# A nanobody against the helix and strand of a Dabb family protein

How do you grip a surface that is polar and greasy at once? That was the chemical problem at this site on a Dabb family protein. A helical stretch mixed asparagine and arginine with small hydrophobic residues, while a neighbouring strand offered backbone groups and charged side chains. Any polar group a binder buried there would give up water and need a new partner.

Here is the target: MIRNITLVRARSGHDRARMQDILAQLRAMRIRGMIGLWAGSDLGLREGNWDYGIVADLDDAEAYRRYDTDAEHNRIRGELAPLVEQIARSQIEV

And here is the starting nanobody: QVQLVESGGGLVQPGRSLRLSCAASGYSGIFNFMAWYRQAPGKQRELVASIFTDGTINYADSVKGRFTISRDNGKNTVYLQMNSLKPEDTAVYYCNVDIGEYWGQGTQVTVSS

This is the structural model for those sequences.
């Protein structure tokens, strides 16, 4: 099983309400081989944290490919991109 | 490691056209997301246009109808055709792949009479 971890640093002054709608759309996605998706705002428990976290659990590399190229996911990422300063990613086996 | 090289910037008069290119190297696959951003002096970098492998395209409202994004997956290259250029389009233009992950060095576009 693959755990796909995405951290987002948003642009200064980004539309927070729009970002929450985007995160909700991500959480609502259903893609074959995606076990689940969790997304939310950073809790601020430490200085210097990134602004948002997105975690998707996927059955295998084929499920990751479907996730990464899904048309609804692309549409949502197209809405996300204008709000983003930086992204970091890691995929780990769990 | 991924490297992005922009080209095609320059000084042009209002109403003229430029075509930007960005070649990606150091990656064996095809990037799903490719984009152009721009940064004017004293402003934050902003999305200009984006394109996905499935043909999904987005434009900033300020460039719709004037700019066209395209890509050549065989060359891992993204293009921006900029028509009807205005002084407000003056900025450093940056290539981006993987939404905010990899950035080029930028190419200057200056639109001035």
């Amino acid at each position: 099983m693959i755990r796909n971890i995405t951290l987002v640093r948003a642009r200064s002054g980004h539309d927070r309400a729009r970002m929450q709608d985007i995160l909700a759309q991500l959480r609502a996605m259903r893609i074959r081989g995606m076990i689940g998706l969790w997304a939310g705002s950073d809790l601020g428990l430490r200085e210097g944290n990134w602004d948002y976290g997105i975690v998707a659990d996927l059955d295998d590399a084929e499920a990751y490919r479907r996730y990464d190229t899904d048309a609804e996911h692309n549409r949502i990422r197209g809405e996300l991109a204008p709000l983003v300063e930086q992204i970091a990613r890691s995929q780990i086996e769990v | 490691q991924v490297q992005l090289v922009e080209s095609g910037g320059g000084l042009v008069q209002p109403g003229r056209s430029l075509r930007l290119s960005c070649a990606a190297s150091g990656y064996s696959g095809i990037f799903n997301f490719m984009a152009w951003y721009r940064q004017a002096p004293g402003k934050q970098r902003e999305l200009v246009a984006s394109i996905f492998t499935d043909g999904t395209i987005n434009y900033a409202d300020s460039v719709k109808g004037r700019f066209t994004i395209s890509r050549d997956n065989g060359k891992n290259t993204v293009y921006l055709q900029m028509n009807s250029l205005k002084p407000e389009d003056t900025a450093v233009y940056y290539c981006n792949v993987d939404i905010g992950e990899y950035w080029g060095q930028g190419t200057q576009v200056t639109v001035s009479s």

Every structure and binding effect we will discuss came from computation, not measurement. Numbering runs sequentially along each chain, without an antibody scheme.

At the start, the binder's CDR1 and CDR2 loops met the target's helix around Asn74, and CDR3 reached from the helix to the strand at Ile87 and Arg89. Framework residues touched the target's Arg11, Ser12, Ala81, Pro82 and Glu85. At each step, a script edited the best binder so far, the incumbent.

## The loops along the helix

We began in CDR1 with Asn32→Lys, and predicted binding was far weaker. The binder's asparagine had hydrogen-bonded to the target's Asn74 and the backbone of Asp68. With lysine, no reliable pose emerged. A long, positive side chain was probably a poor substitute for a compact amide that both donates and accepts hydrogen bonds.

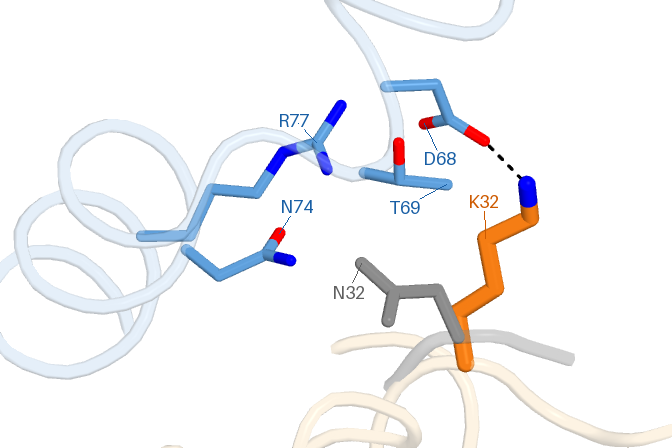
Asn32→Lys near the target's Asp68, Asn74 and Arg77, with the old side chain gray, the new one orange and target residues blue. Dashes in these pictures mark polar contacts in a single prediction; a bond that most other predictions lack is treated as absent in the text.

The second step was Phe52→Gln + Glu101→Tyr, and estimated affinity rose above the incumbent's. In CDR2, phenylalanine had lain against the target's Asn74, Arg77 and Gly78. Glutamine still touched Asn74 and added hydrogen bonds to its backbone and to Arg77. In CDR3, tyrosine traded a salt bridge with the target's Arg89 for packing along Ile87, Ala88 and Arg89. Either edit might have helped, and both were carried forward.

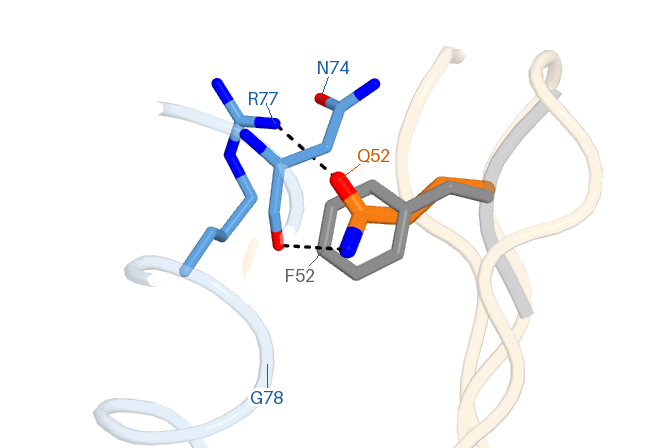
Phe52→Gln beside the target's Asn74, Arg77 and Gly78.

Next came Asp54→Leu + Asp98→Ile, a variant predicted to bind far less tightly. Asp54 in CDR2 had hydrogen-bonded to the target's Asn74, and Asp98 in CDR3 had formed a salt bridge with Arg89. Hydrocarbon side chains can do neither job, which may explain why the model could not place the binder with confidence.

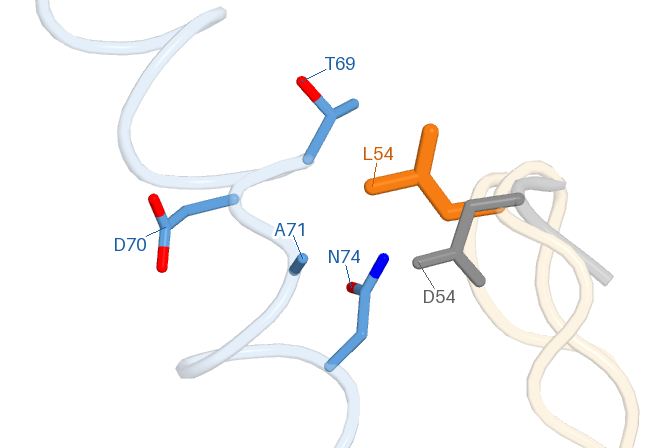
Asp54→Leu, laid onto the earlier pose, near the target's Asp70, Ala71 and Asn74.

Binding after Ile30→Thr was computed to be about the same. Neither residue at this CDR1 position made lasting contact with the target, so the added polarity presumably mattered little. The incumbent kept its isoleucine.

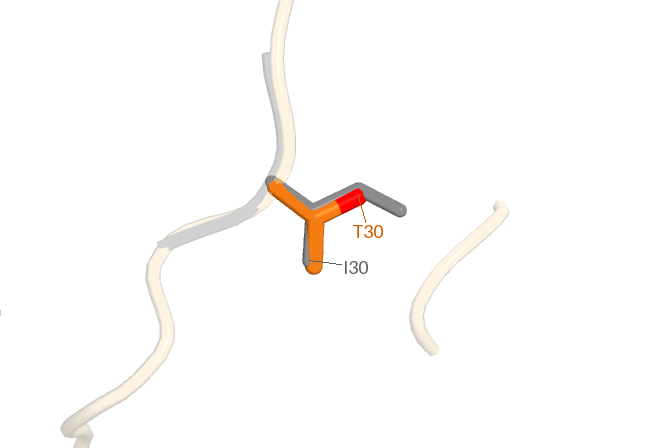
Ile30→Thr, with no target residue close enough to be drawn.

For Thr56→Gln, estimated affinity was higher than the incumbent's. Threonine in CDR2 had only grazed the target's Asn74. Glutamine rested against Asn74 and Arg75 and hydrogen-bonded to the backbone of Ala71. Its longer reach apparently outweighed a lost contact between the binder's Asn58 and the target's Gly78. This became the incumbent.

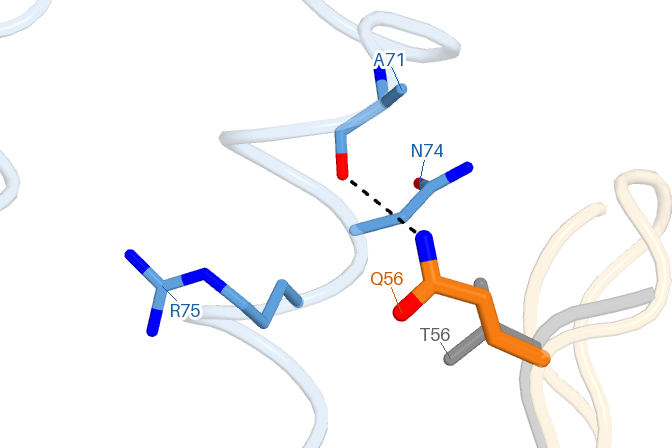
Thr56→Gln beside the target's Ala71, Asn74 and Arg75.

## Position 54 and the CDR3 loop

The Asp54→Asn + Ile99→Leu variant was predicted to bind far less tightly. These look like gentle edits, but the first removed a charge beside the target's Asn74. The second moved the branch point of a CDR3 side chain nestled among the target's Arg77, Leu80, Ala81 and Ile87. No dependable pose remained to tell us which mattered.

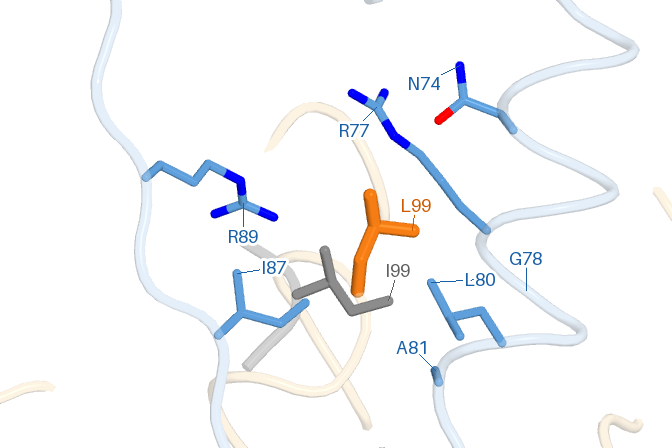
Ile99→Leu among the target's Arg77, Leu80, Ala81 and Ile87.

After Asp54→Tyr + Tyr101→Trp, modelled binding was much weaker. The aspartate had engaged the target's Asn74, while the binder's Tyr101 had lain on Ala88 and Arg89, its backbone bonded to Gln86. Both replacements were bulkier, so crowding was plausible, but the variant's placement was too uncertain to show it.

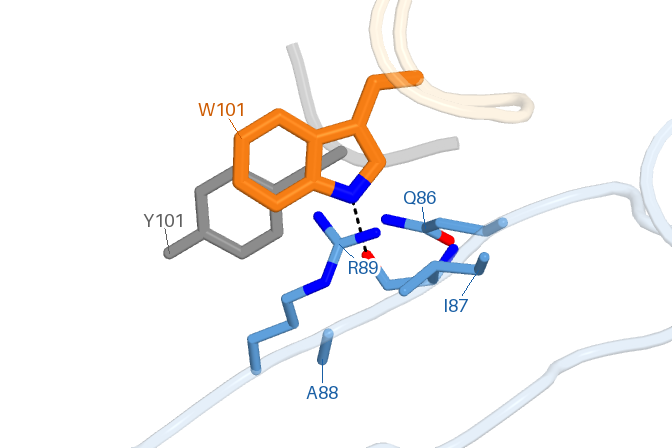
Tyr101→Trp beside the target's Gln86, Ile87, Ala88 and Arg89.

With Asp98→Tyr + Tyr101→Phe, estimated affinity fell far below the incumbent's. This pair removed the carboxylate facing the target's Arg89 and the hydroxyl from the nearby ring, and no convincing complex formed. The lost salt bridge was a natural suspect, although neither edit was tested alone.

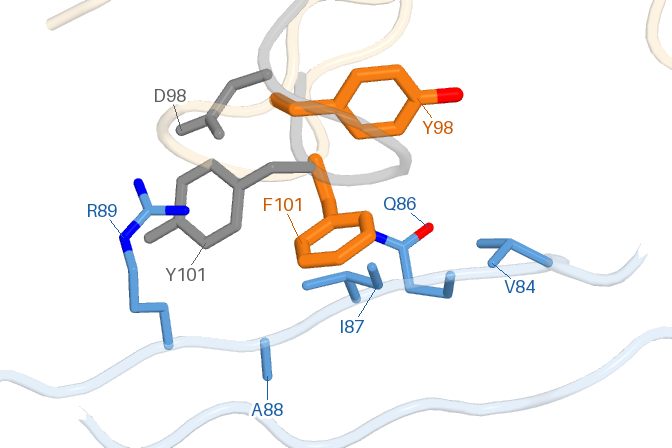
Asp98→Tyr + Tyr101→Phe, laid onto the earlier pose, near the target's Gln86, Ile87, Ala88 and Arg89.

The Asp54→Ser + Tyr101→Leu variant was expected to bind far less tightly. Serine lost hold of the target's Asn74, leucine merely brushed Arg89, and the pose shifted. The binder's Phe33 slid from the target's Arg77 and Ala81 to Asn74, while its Asn32 lost the hydrogen bond to Asn74. The disturbance thus spread beyond the edited positions.

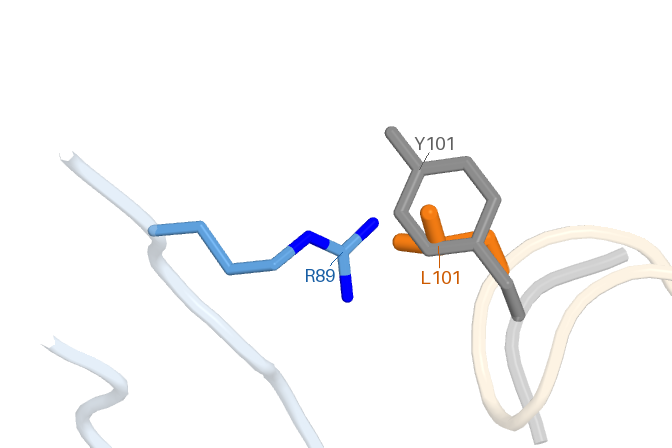
Tyr101→Leu near the target's Arg89, with the old binder laid onto the new pose.

Binding after Asp54→Arg was predicted to be far weaker. Here position 54 changed alone, and that was enough to leave the binder without a credible pose. A short acid bonded to the target's Asn74 had become a long cation near an arginine-bearing helix, so size, charge or both could have been responsible.

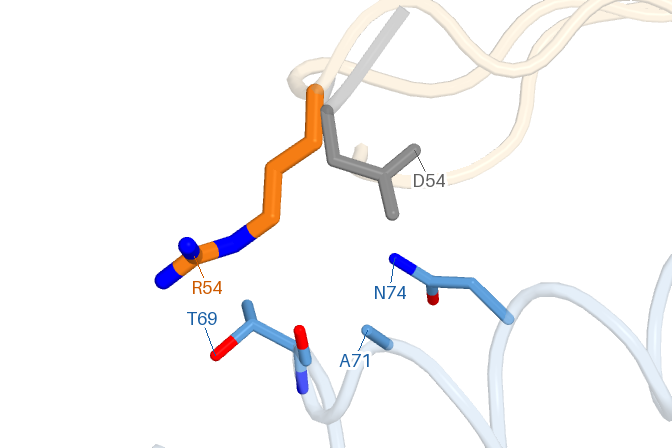
Asp54→Arg, laid onto the earlier pose, near the target's Thr69, Ala71 and Asn74.

For Ile99→Val, estimated affinity was far lower than the incumbent's. Valine, just one carbon smaller, still touched the target's Arg77, Ala81 and Ile87 but no longer reached Leu80. The binder's Phe33 and Gln52 also lost Arg77, and Asn32 lost the Asp68 backbone. We can infer that filling this hollow helped seat the other loops.

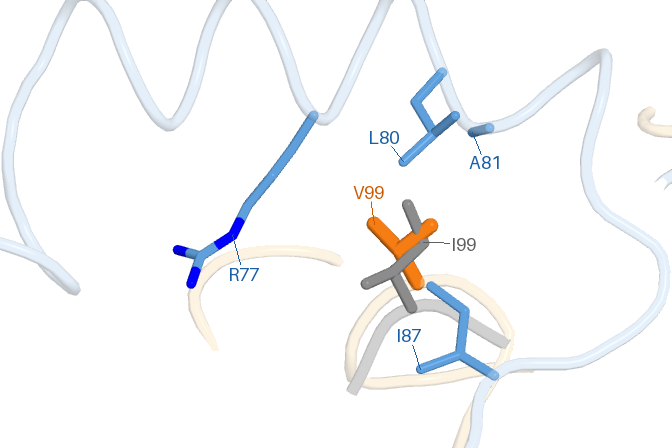
Ile99→Val among the target's Arg77, Leu80, Ala81 and Ile87.

The Asn32→Ser + Gly100→Asn variant was predicted to bind much less tightly, and its pose was unresolved. Serine shortened the side chain that had linked the target's Asp68 and Asn74. Gly100 in CDR3 had used its backbone to hydrogen-bond with the target's Gln86 and Ile87, a close approach that a side chain might obstruct.

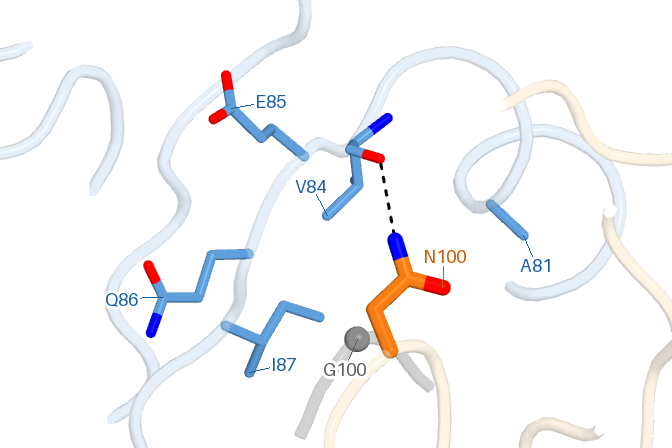
Gly100→Asn near the target's Val84, Glu85, Gln86 and Ile87.

## The strand contacts and the helix face

Binding after Tyr101→Thr was computed to be stronger. Threonine kept the backbone hydrogen bond to the target's Gln86 and gave up the ring's packing on Ala88 and Arg89. The contacts did not explain the gain, although threonine generally suits an extended backbone. The edit joined the incumbent.

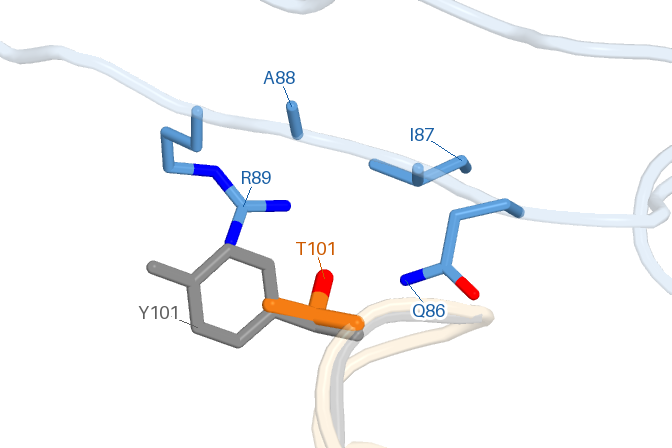
Tyr101→Thr beside the target's Gln86, Ile87, Ala88 and Arg89.

With Ile99→Leu + Gly100→Gln, estimated affinity dropped far below the incumbent's. Leucine kept the target's Ala81 and Ile87 but lost Arg77 and Leu80. Glutamine bonded to the Val84 backbone and lay along Glu85 and Gln86, but glycine's backbone bonds to the strand were gone. The binder's Tyr37 also lost its bond to the target's Ala81. New contacts apparently could not repay these losses.

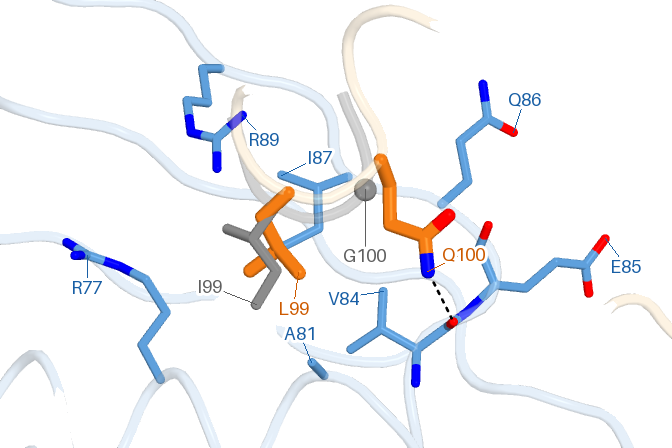
Ile99→Leu + Gly100→Gln near the target's Arg77, Ala81, Val84, Gln86 and Ile87.

The reversion Gln52→Phe was predicted to bind less tightly than the incumbent. The ring again covered the target's Asn74, Arg77 and Gly78, but without glutamine's hydrogen bonds, and the binder's Ile99 lost touch with the target's Leu80. This step isolated position 52 and suggested that this part of the helix preferred a polar partner.

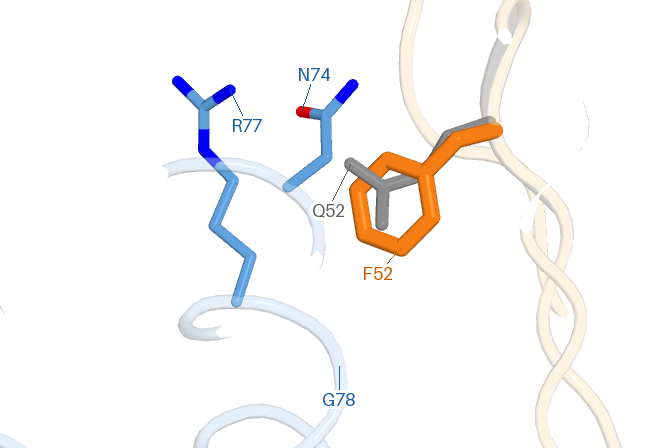
Gln52→Phe beside the target's Asn74, Arg77 and Gly78.

After Thr101→Ile, modelled binding was far weaker. Threonine's backbone had bonded to the target's Gln86, whereas isoleucine yielded no trustworthy pose. Both residues branch at the beta carbon, so branching alone was not enough. Threonine's small size or hydroxyl may have mattered.

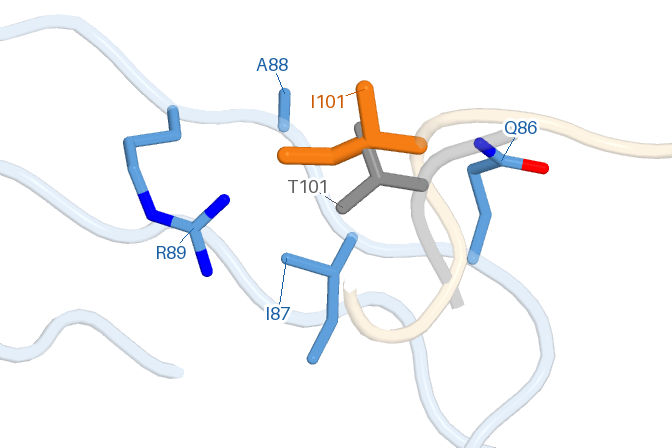
Thr101→Ile, laid onto the earlier pose, near the target's Gln86, Ile87, Ala88 and Arg89.

For Thr101→Pro, estimated affinity was much lower than the incumbent's. The bond to the target's Gln86 vanished, and the binder's Tyr37 and Arg45 lost their links to the target's Ala81 and Glu85. Proline lacks a backbone NH and restricts the chain's shape, either of which could have loosened CDR3 from the strand.

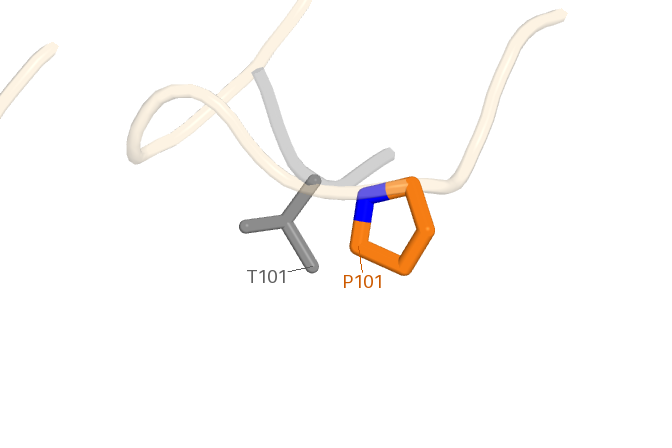
Thr101→Pro, with the old binder laid onto the new pose and no target residue close enough to be drawn.

The Thr101→Lys variant was predicted to bind far less tightly. The backbone bond to the target's Gln86 survived, but lysine brought a positive charge close to Arg89. Repulsion was the likely cost.

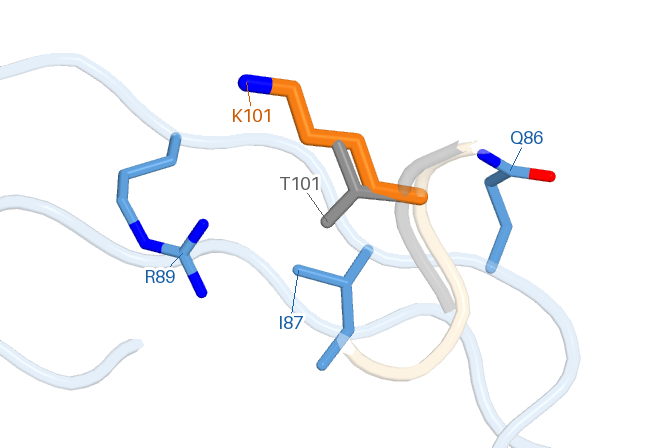
Thr101→Lys beside the target's Gln86, Ile87 and Arg89.

Binding after Asn32→Ser was computed to be weaker. Serine hydrogen-bonded to both the backbone and side chain of the target's Asp68, but lost Asn74, so bridging those residues seemed to be asparagine's advantage. The milder loss here hinted that Gly100→Asn had contributed to the earlier pair's result, though the incumbent had since changed.

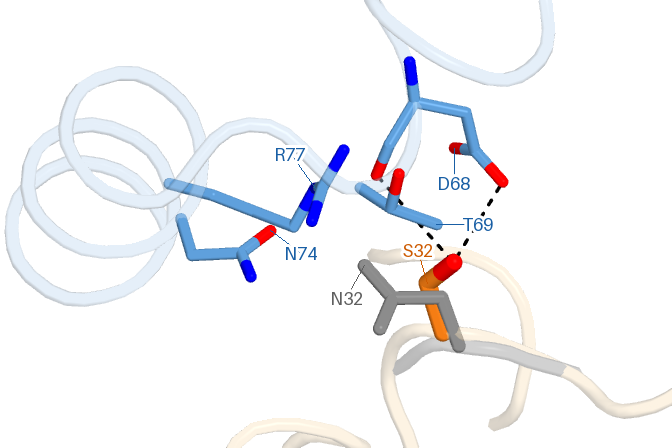
Asn32→Ser near the target's Asp68, Asn74 and Arg77.

## The interface as a whole

The best design overall carried Phe52→Gln + Thr56→Gln + Glu101→Thr. It was predicted to bind far more strongly than the starting nanobody, with a confidently modelled interface.

Here is its sequence: QVQLVESGGGLVQPGRSLRLSCAASGYSGIFNFMAWYRQAPGKQRELVASIQTDGQINYADSVKGRFTISRDNGKNTVYLQMNSLKPEDTAVYYCNVDIGTYWGQGTQVTVSS

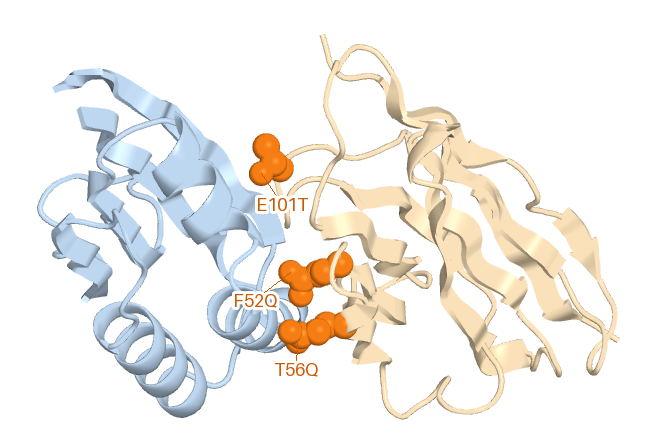
The final complex, with the target pale blue, the binder pale orange and the side chains that differ from the start as orange spheres.

So what did this target want? Along the helix, the predictions favored polar side chains of the right reach around the target's Asn74. The binder's Asn32 bridged to Asp68, Gln52 to Arg77 and Gln56 to Ala71. Asp54 belonged to that cluster too: every variant replacing it fared far worse, though only arginine was tried alone.

Between helix and strand, they favored isoleucine at binder position 99, long enough to reach the target's Leu80. On the strand, they favored backbone hydrogen bonding through Gly100 and a small, polar Thr101, with Asp98 facing the target's Arg89. The evidence for Gly100 and Asp98 came only from paired edits. The binder's Phe33, Tyr37, Gln44, Arg45, Leu47 and Trp103 also made contacts but were never varied.

The predictions argued against positive charge at binder positions 32, 54 and 101, against shortening 32 or 99, and against proline or isoleucine at 101. Aromatic rings at 52 and 101 touched more of the target's residues, yet the predictions preferred glutamine and threonine there.